Mutating a nanobody against a phage terminase small subunit

The target is a P27 family phage terminase small subunit from Lactobacillales, possibly just one domain of it: MAISLTKIKNTLLSKIDKEDSVEVEKVERYIYLVKLLRHLTDIVDKEGATTVTNNGPQKFTKPHPALVELSKINSQLIALEKTFNFRPVVKDKAKLAVLKNSDDDKRVSLV

The starting nanobody is: QVQLVESGGGSVQAGGSLRLSCAASGYQFLPPVFGWFRQAPGKEREGVAALNIILGKIYYADSVKGRFTVSLDNAKNTVYLQMNSLKPEDTALYYCAATKNVLGPPFSLGPYDYWGQGTQVTVSA

Folding the sequences together gives this model.
């Protein structure tokens, strides 16, 4: 409800060169991983972080199998984030550049 | 090099409202998890609310449920904490924190990599 995948995707698309198909593919892959992460987290929330496993006459508690996959996906998201070639949004930074001195184009992007 | 700057603190009477802001800057990628924490004099820092943008989940401490609301303004890269029906017990230094680790407990201090300096909230009886 609070944060849709569409909002995340549009934010990422606004920060890359949309004509660079490699960057666009990275956005699509990022969103796919987020969707999978949300799905697995929902499963863990419903089933609990531990499960009872029967092994013949024995019962014991194990971590939910999805926890390993969640950790892997989180690592992949962090790694993928580092590969993005983000560019300044010229239109938005032109507004900020007009308000700044001649100190160059280093400024915080709020988009 | 994420930098977090809190604002909006101040003094109010019990029953009043304040809105805290946490402006995030100096990042190539929006931090996926934000946490609001508070520390009253002589007490341990405690979690108040958290927003996990990647998971799309919002968490509240039991003591603030129904009174506090977290929101995000993507255009301004700012997270807000709306505090209504304030009580003297809410008096504390309020911190914004952020992490790239989407899987940590929302109210544990350790997962959070970036912290603001805090903004004081004082609620008079």
């Amino acid at each position: 409800m609070a944060i849709s995948l569409t909002k995340i995707k549009n934010t990422l698309l606004s920060k890359i060169d949309k004509e660079d198909s490699v960057e666009v593919e990275k956005v699509e892959r990022y969103i796919y991983l987020v969707k999978l992460l949300r799905h697995l987290t929902d499963i863990v929330d419903k089933e609990g972080a531990t499960t009872v496993t029967n092994n013949g006459p024995q019962k014991f508690t194990k971590p939910h199998p999805a926890l390993v996959e969640l950790s892997k996906i989180n690592s992949q998201l962090i790694a993928l984030e580092k590969t993005f070639n983000f560019r300044p949004v010229v239109k938005d930074k032109a507004k900020l550049a007009v308000l700044k001195n001649s100190d160059d184009d280093k400024r915080v992007s709020l988009v | 090099q994420v930098q977090l700057v809190e604002s909006g603190g101040g003094s109010v009477q019990a029953g009043g409202s304040l809105r805290l802001s946490c402006a995030a800057s100096g990042y190539q990628f929006l931090p996926p998890v934000f946490g609001w924490f508070r520390q009253a004099p002589g007490k341990e820092r405690e979690g108040v609310a958290a927003l996990n943008i990647i998971l799309g989940k919002i968490y509240y401490a039991d003591s603030v449920k129904g009174r506090f609301t977290v929101s995000l303004d993507n255009a301004k890269n700012t997270v807000y904490l709306q505090m209504n029906s304030l009580k003297p017990e809410d008096t504390a230094l309020y911190y914004c924190a952020a992490t790239k680790n989407v899987l940590g407990p929302p109210f544990s201090l350790g997962p959070y990599d970036y912290w603001g300096q805090g903004t004081q909230v004082t609620v008079s009886a």

The site is mostly helical. It includes the target's hydrophobic Ile3, Ile8, Leu12, Tyr30 and Phe86, a stretch from Leu37 to Asp45 facing the binder's CDR2, and Leu70, Asn74 and Glu81 facing CDR3. Numbering is sequential along each chain, with no antibody scheme applied. Every structure and binding outcome here is computed, not measured. Each variant is built on the running best, initially the starting nanobody.

Problem: Does L55I sacrifice predicted binding strength?

Solution: No, predicted strength is preserved, and the running best stands. Leu55 in CDR2 rests against target Leu37, Arg38 and Thr41. Ile55 reaches only Thr41 and the pose shifts, suggesting that leucine's fit here is not essential.

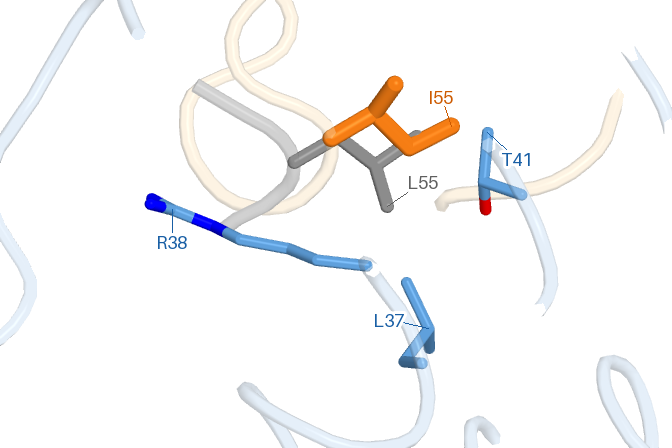
L55I beside target Leu37, Arg38 and Thr41, with the old side chain gray, the new one orange and target residues blue. Each close-up shows one of several predicted models, with close polar atoms joined by dashes; the text goes by what most predictions agree on, which may be fewer bonds.

Problem: How does L55R+K57R compare with the running best in predicted affinity?

Solution: It is predicted to outperform the reference and is carried forward. Arg55 keeps only Thr41 of leucine's partners but forms a salt bridge with target Asp45. Where Lys57 pairs with Asp45, Arg57 also reaches Asp42. Binder Ile54 gains target Leu37, and Lys100 gains a backbone hydrogen bond with target Asn74. Arginine's broad, charged tip plausibly suits this acidic patch, though neither mutation is tested alone.

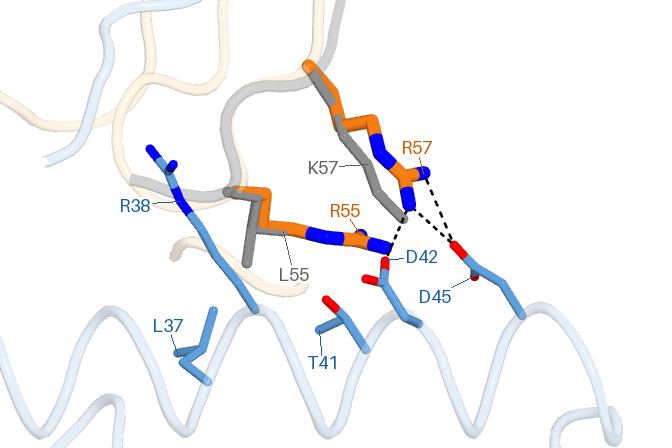
L55R+K57R with target Leu37, Arg38, Thr41, Asp42 and Asp45.

Problem: Would I54V be expected to bind less well than the running best?

Solution: No, comparable binding is predicted, and Ile54 stays. The shorter valine in CDR2 loses target Tyr30 but retains Val34, Leu37 and the backbone hydrogen bond to Arg38. As the pose shifts, binder Tyr27 meets target Glu81 and Gln28 makes a backbone hydrogen bond with Lys15, perhaps compensating.

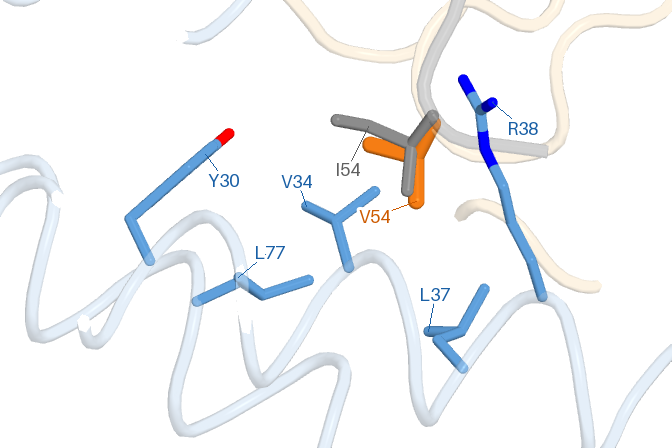
I54V with target Tyr30, Val34, Leu37 and Arg38.

Problem: Is I53V+R55Y+V102N+L103F predicted to be affinity-maturing?

Solution: No, it erodes predicted affinity and is dropped. In the running best, Ile53 contacts target Ile3 and Ile8, Arg55 pairs with Asp45, and CDR3's Val102 and Leu103 touch Leu37 and Leu70 respectively. The variant has no reliable pose, so lost charge and altered packing are only possible causes.

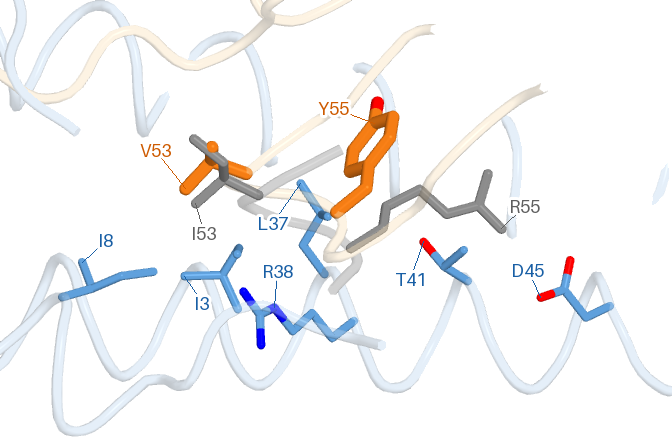
I53V+R55Y with target Ile3, Ile8, Thr41 and Asp45.

Problem: Does I53L+I58S+V102L+L103I sacrifice predicted binding strength?

Solution: Yes, predicted strength falls, and the variant is set aside. Serine replaces the CDR2 isoleucine lying against target Met1, while the other mutations reshape hydrophobic side chains facing Ile3, Ile8, Leu37 and Leu70. Shape may matter as well as hydrophobicity, but the pose is too uncertain to tell.

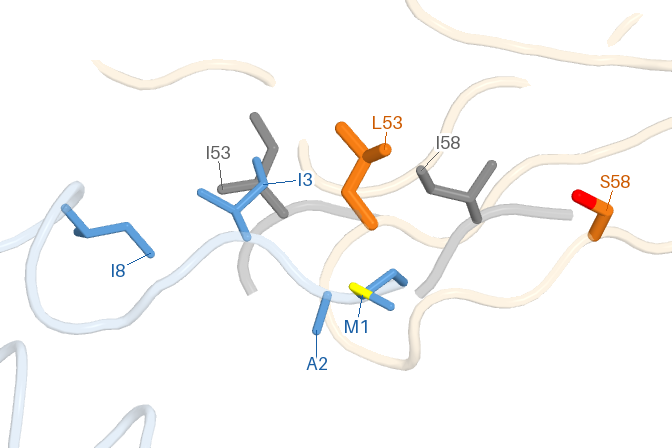
I53L+I58S with target Met1, Ile3 and Ile8.

Problem: How does I53V+R55H+R57L+K100R compare with the running best?

Solution: Its predicted affinity falls far short, and it is discarded. It removes both arginines facing target Asp42 and Asp45, shortens Ile53, and replaces the CDR3 lysine paired with Glu81. Leaving the aspartates without partners is a plausible cost, though no dependable pose supports this.

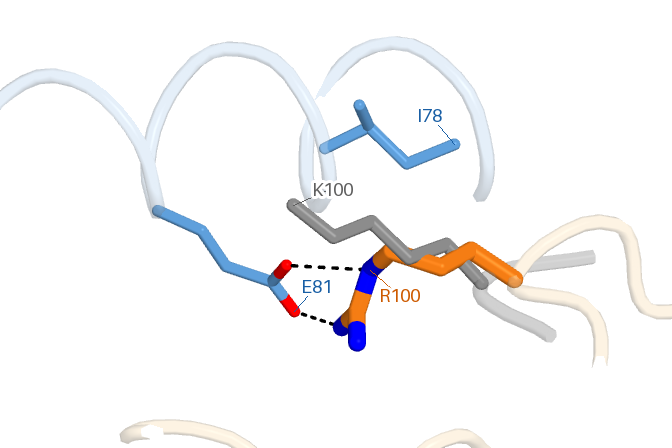
K100R with target Ile78 and Glu81.

Problem: Would F29Y+I58T be expected to bind less well?

Solution: Yes, weaker binding is predicted, so neither mutation stays. Phe29 in CDR1 lies among target Leu12, Tyr30, Glu81, Phe84 and Phe86, and Tyr29 loses both phenylalanines. Thr58 gives up target Met1, and binder Lys100 loses its bond to Asn74. Either added hydroxyl may be unwelcome in these largely nonpolar surroundings.

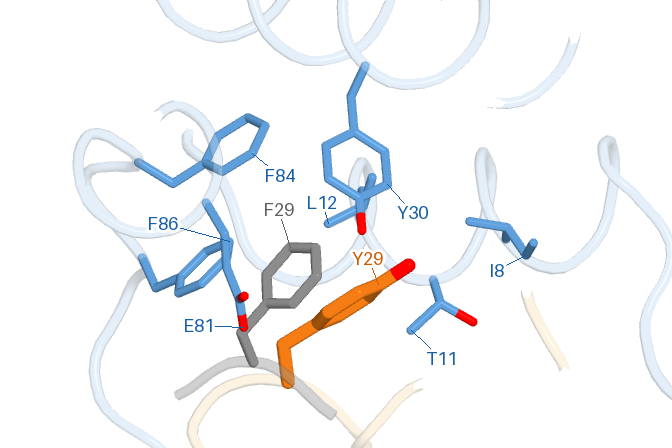
F29Y with target Leu12, Tyr30, Glu81, Phe84 and Phe86.

Problem: Is P31L predicted to be an affinity-maturing change?

Solution: Yes, predicted affinity improves, and this becomes the running best. Neither residue at this CDR1 position touches the target consistently, but binder Tyr27 gains a hydrogen bond to target Glu81. The effect looks indirect: removing proline's backbone constraint may let the loop settle differently.

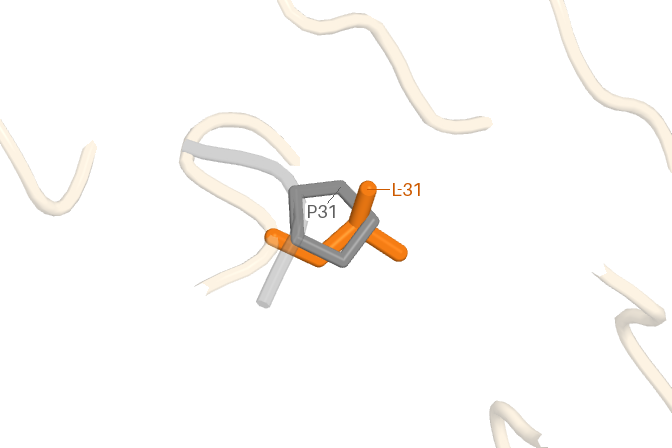
P31L, with no target residue close enough to draw.

Problem: Does I54P+G56A+N101D+V102A sacrifice predicted binding strength?

Solution: No, predicted strength improves, and all four are carried forward. In CDR2, Pro54 loses target Tyr30 and Val34 but keeps the backbone hydrogen bond to Arg38, while Ala56 leans on Arg38, which glycine only grazes. In CDR3, Asp101 turns a marginal contact with target Asn74 into a hydrogen bond, and Ala102 sheds valine's packing but keeps its backbone bond to Asn74.

Binder Leu51 gains target Ile3, and Arg55 trades its salt bridge for contact with Leu37 and a hydrogen bond to Thr41. A stiffer CDR2 and better polar pairing may help, but the credit cannot be divided.

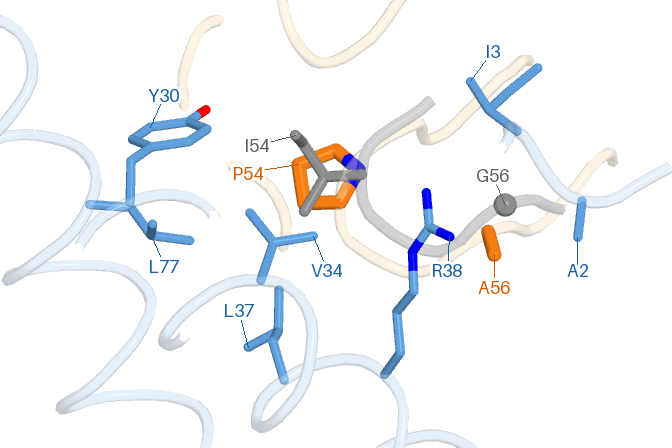
I54P+G56A with target Tyr30, Val34, Leu37 and Arg38.

Problem: How does G26V+R55K compare with the running best?

Solution: It is predicted to bind far more weakly and is dropped. Gly26 in CDR1 only brushes target Val111, while Arg55 engages Leu37 and Thr41. Lysine keeps the charge but not arginine's hydrogen-bonding geometry, and valine may strain the loop. With no trustworthy pose, either could be responsible.

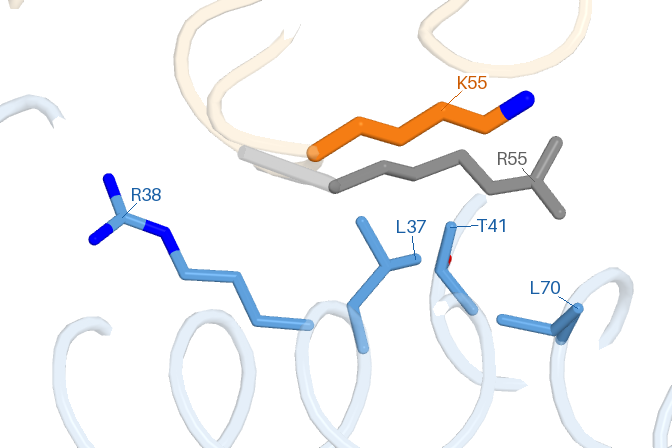
R55K with target Leu37, Arg38, Thr41 and Leu70.

Problem: Would I53L+K100W be expected to bind less well?

Solution: Yes, weaker binding is expected, and the running best stands. Leu53 keeps target Ile3 and Arg38 but loses Ile8. Trp100 spreads over Ile78, Glu81 and Lys82, replacing the salt bridge to Glu81 with a hydrogen bond. The pose shifts: binder Leu30 gains target Tyr30 and Glu81, while Phe29 loses Leu12 and Tyr30, and Tyr27 loses its bond to Glu81. The added bulk apparently does not repay these losses.

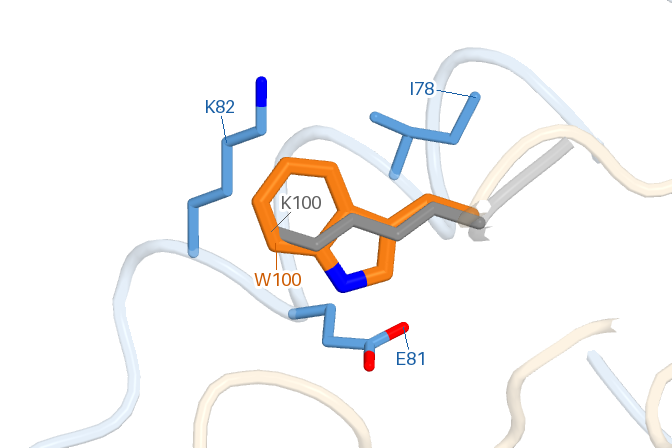
K100W with target Ile78, Glu81 and Lys82.

Problem: Is G26K+R55Q+R57S+L103Q predicted to be affinity-maturing?

Solution: No, it severely erodes predicted affinity and is discarded. Neutral residues replace the arginines along target Thr41, Asp42 and Asp45, glutamine replaces the leucine against Leu70, Ser71 and Asn74, and lysine replaces a CDR1 glycine. Both charge pairing and hydrophobic contact may suffer, but the pose is unresolved.

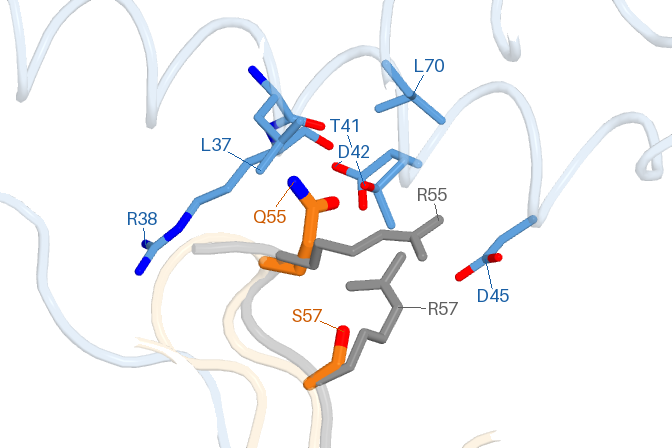
R55Q+R57S, laid onto the earlier design's pose, with target Leu37, Thr41, Asp42 and Asp45.

Problem: Does L30M+I53Q+R55Y+A56L sacrifice predicted binding strength?

Solution: Yes, the predicted loss is large, and nothing is kept. Binder Leu30 in CDR1 contacts target Ile8, Thr11 and Leu12, next to Ile53's hydrophobic patch. Glutamine brings polarity there, while tyrosine and leucine could crowd the helix around target Arg38. These remain guesses, since no convincing pose emerges.

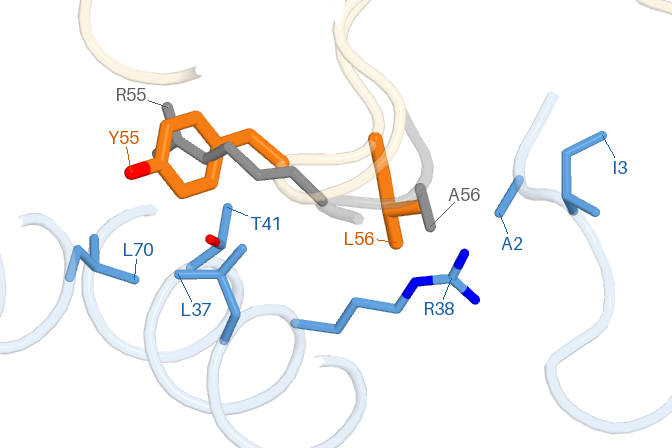
R55Y+A56L with target Leu37, Arg38 and Thr41.

Problem: How does I53T+D101H compare with the running best?

Solution: It falls short in predicted affinity and is set aside. Thr53 retains isoleucine's contacts with target Ile3, Ile8 and Arg38, though it is more polar. His101 loses the hydrogen bond to target Asn74, and binder Lys100 loses its salt bridge to Glu81. The visible losses lie in CDR3, but threonine may contribute too.

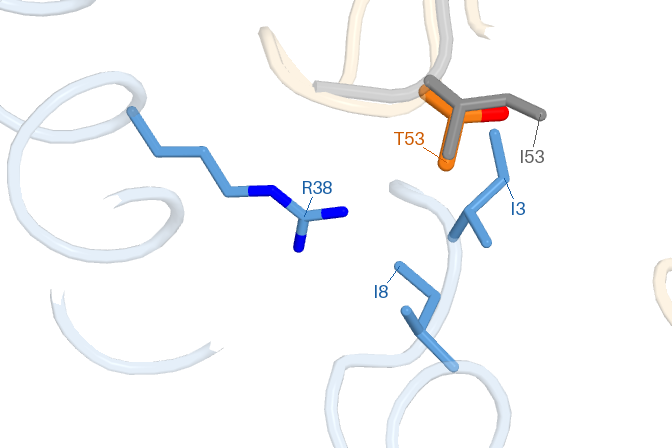
I53T with target Ile3, Ile8 and Arg38.

Problem: Would Y27M+R57Y be expected to bind less well?

Solution: Yes, much weaker binding is predicted, and the variant is dropped. Binder Tyr27 hydrogen-bonds to target Glu81 and touches Val111, while Arg57 pairs with Asp42 and Asp45. Methionine lacks the hydroxyl and tyrosine lacks the charge, so both mutations probably leave acids unpartnered, although the pose is unreliable.

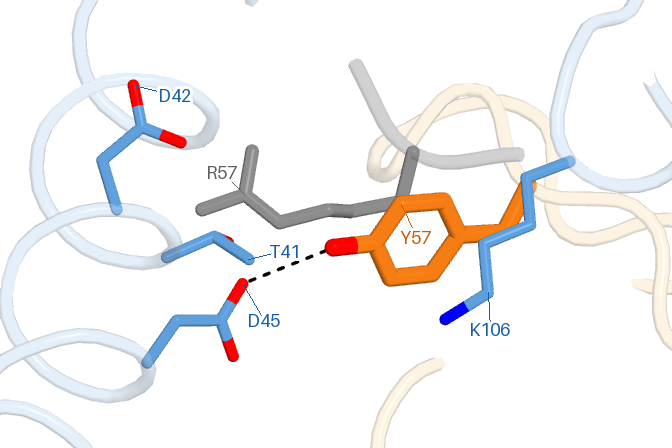
R57Y with target Thr41, Asp42, Asp45 and Lys106.

Problem: Is F34L predicted to be an affinity-maturing change?

Solution: Yes, predicted affinity rises, and Leu34 is carried forward. Neither side chain at this CDR1 position has a lasting contact with the target, so the contacts do not explain the gain. Altered packing within the nanobody is one possibility.

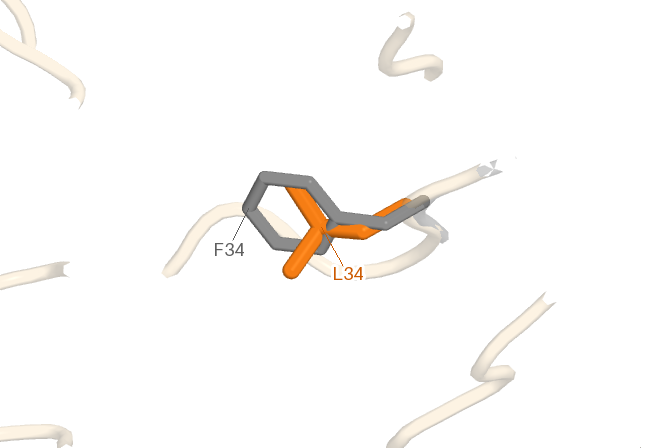
F34L, with no target residue near enough to show.

Problem: Does Q28I+P32A sacrifice predicted binding strength?

Solution: No, predicted strength improves, and both are kept. Ile28 retains target Phe86 and rests against Lys15 in place of Gln28's backbone hydrogen bond. Ala32, like proline, makes no consistent contact. Binder Leu31 takes over target Leu12 and Tyr30 from Phe29, Leu30 gains Thr11, and Tyr27 loses its bond to Glu81. CDR1 seems to rearrange so that its aliphatic side chains face the hydrophobic surface, through either mutation or both.

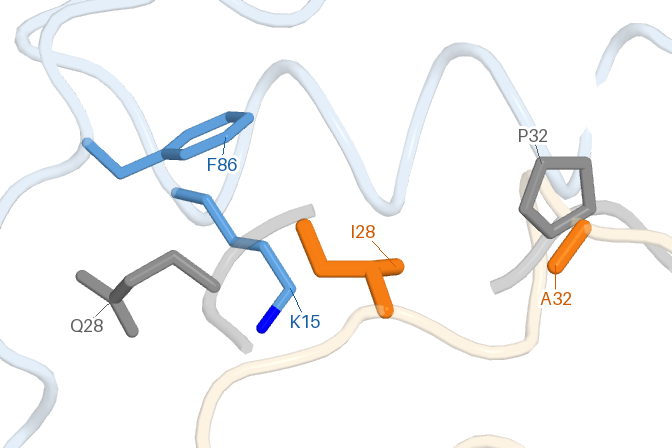
Q28I+P32A with target Lys15 and Phe86, the old binder laid onto the new pose.

This last variant is the best overall, with a confidently modelled interface and far stronger predicted binding than the start. It carries Q28I+P31L+P32A+F34L+I54P+L55R+G56A+K57R+N101D+V102A: QVQLVESGGGSVQAGGSLRLSCAASGYIFLLAVLGWFRQAPGKEREGVAALNIPRARIYYADSVKGRFTVSLDNAKNTVYLQMNSLKPEDTALYYCAATKDALGPPFSLGPYDYWGQGTQVTVSA

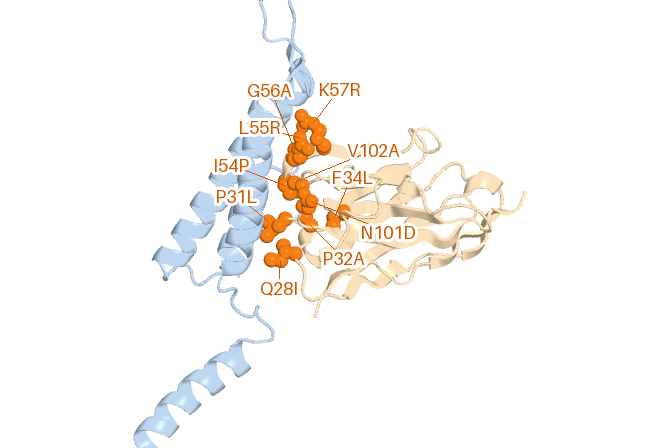
The whole final complex, with the target pale blue, the binder pale orange and side chains that differ from the start as orange spheres.

The predictions favor aliphatic side chains at binder positions 28, 30 and 31, covering target Ile8, Leu12, Tyr30 and Phe86, with the smaller leucine at 34. In CDR2 they favor isoleucines at 53 and 58 against target Ile3 and Met1, and arginines at 55 and 57 along Thr41, Asp42 and Asp45. Position 54 accepts several side chains, all keeping the backbone bond to target Arg38, against which a small Ala56 fits. In CDR3 they favor Lys100 opposite target Glu81, Asp101 and the Ala102 backbone bonding to Asn74, and Leu103 against Leu70.

They disfavor replacing either arginine or Ile53, putting polar groups on the hydrophobic patches, and losing the Lys100 salt bridge. These warnings all come from variants with several mutations, so each is less certain for any single position.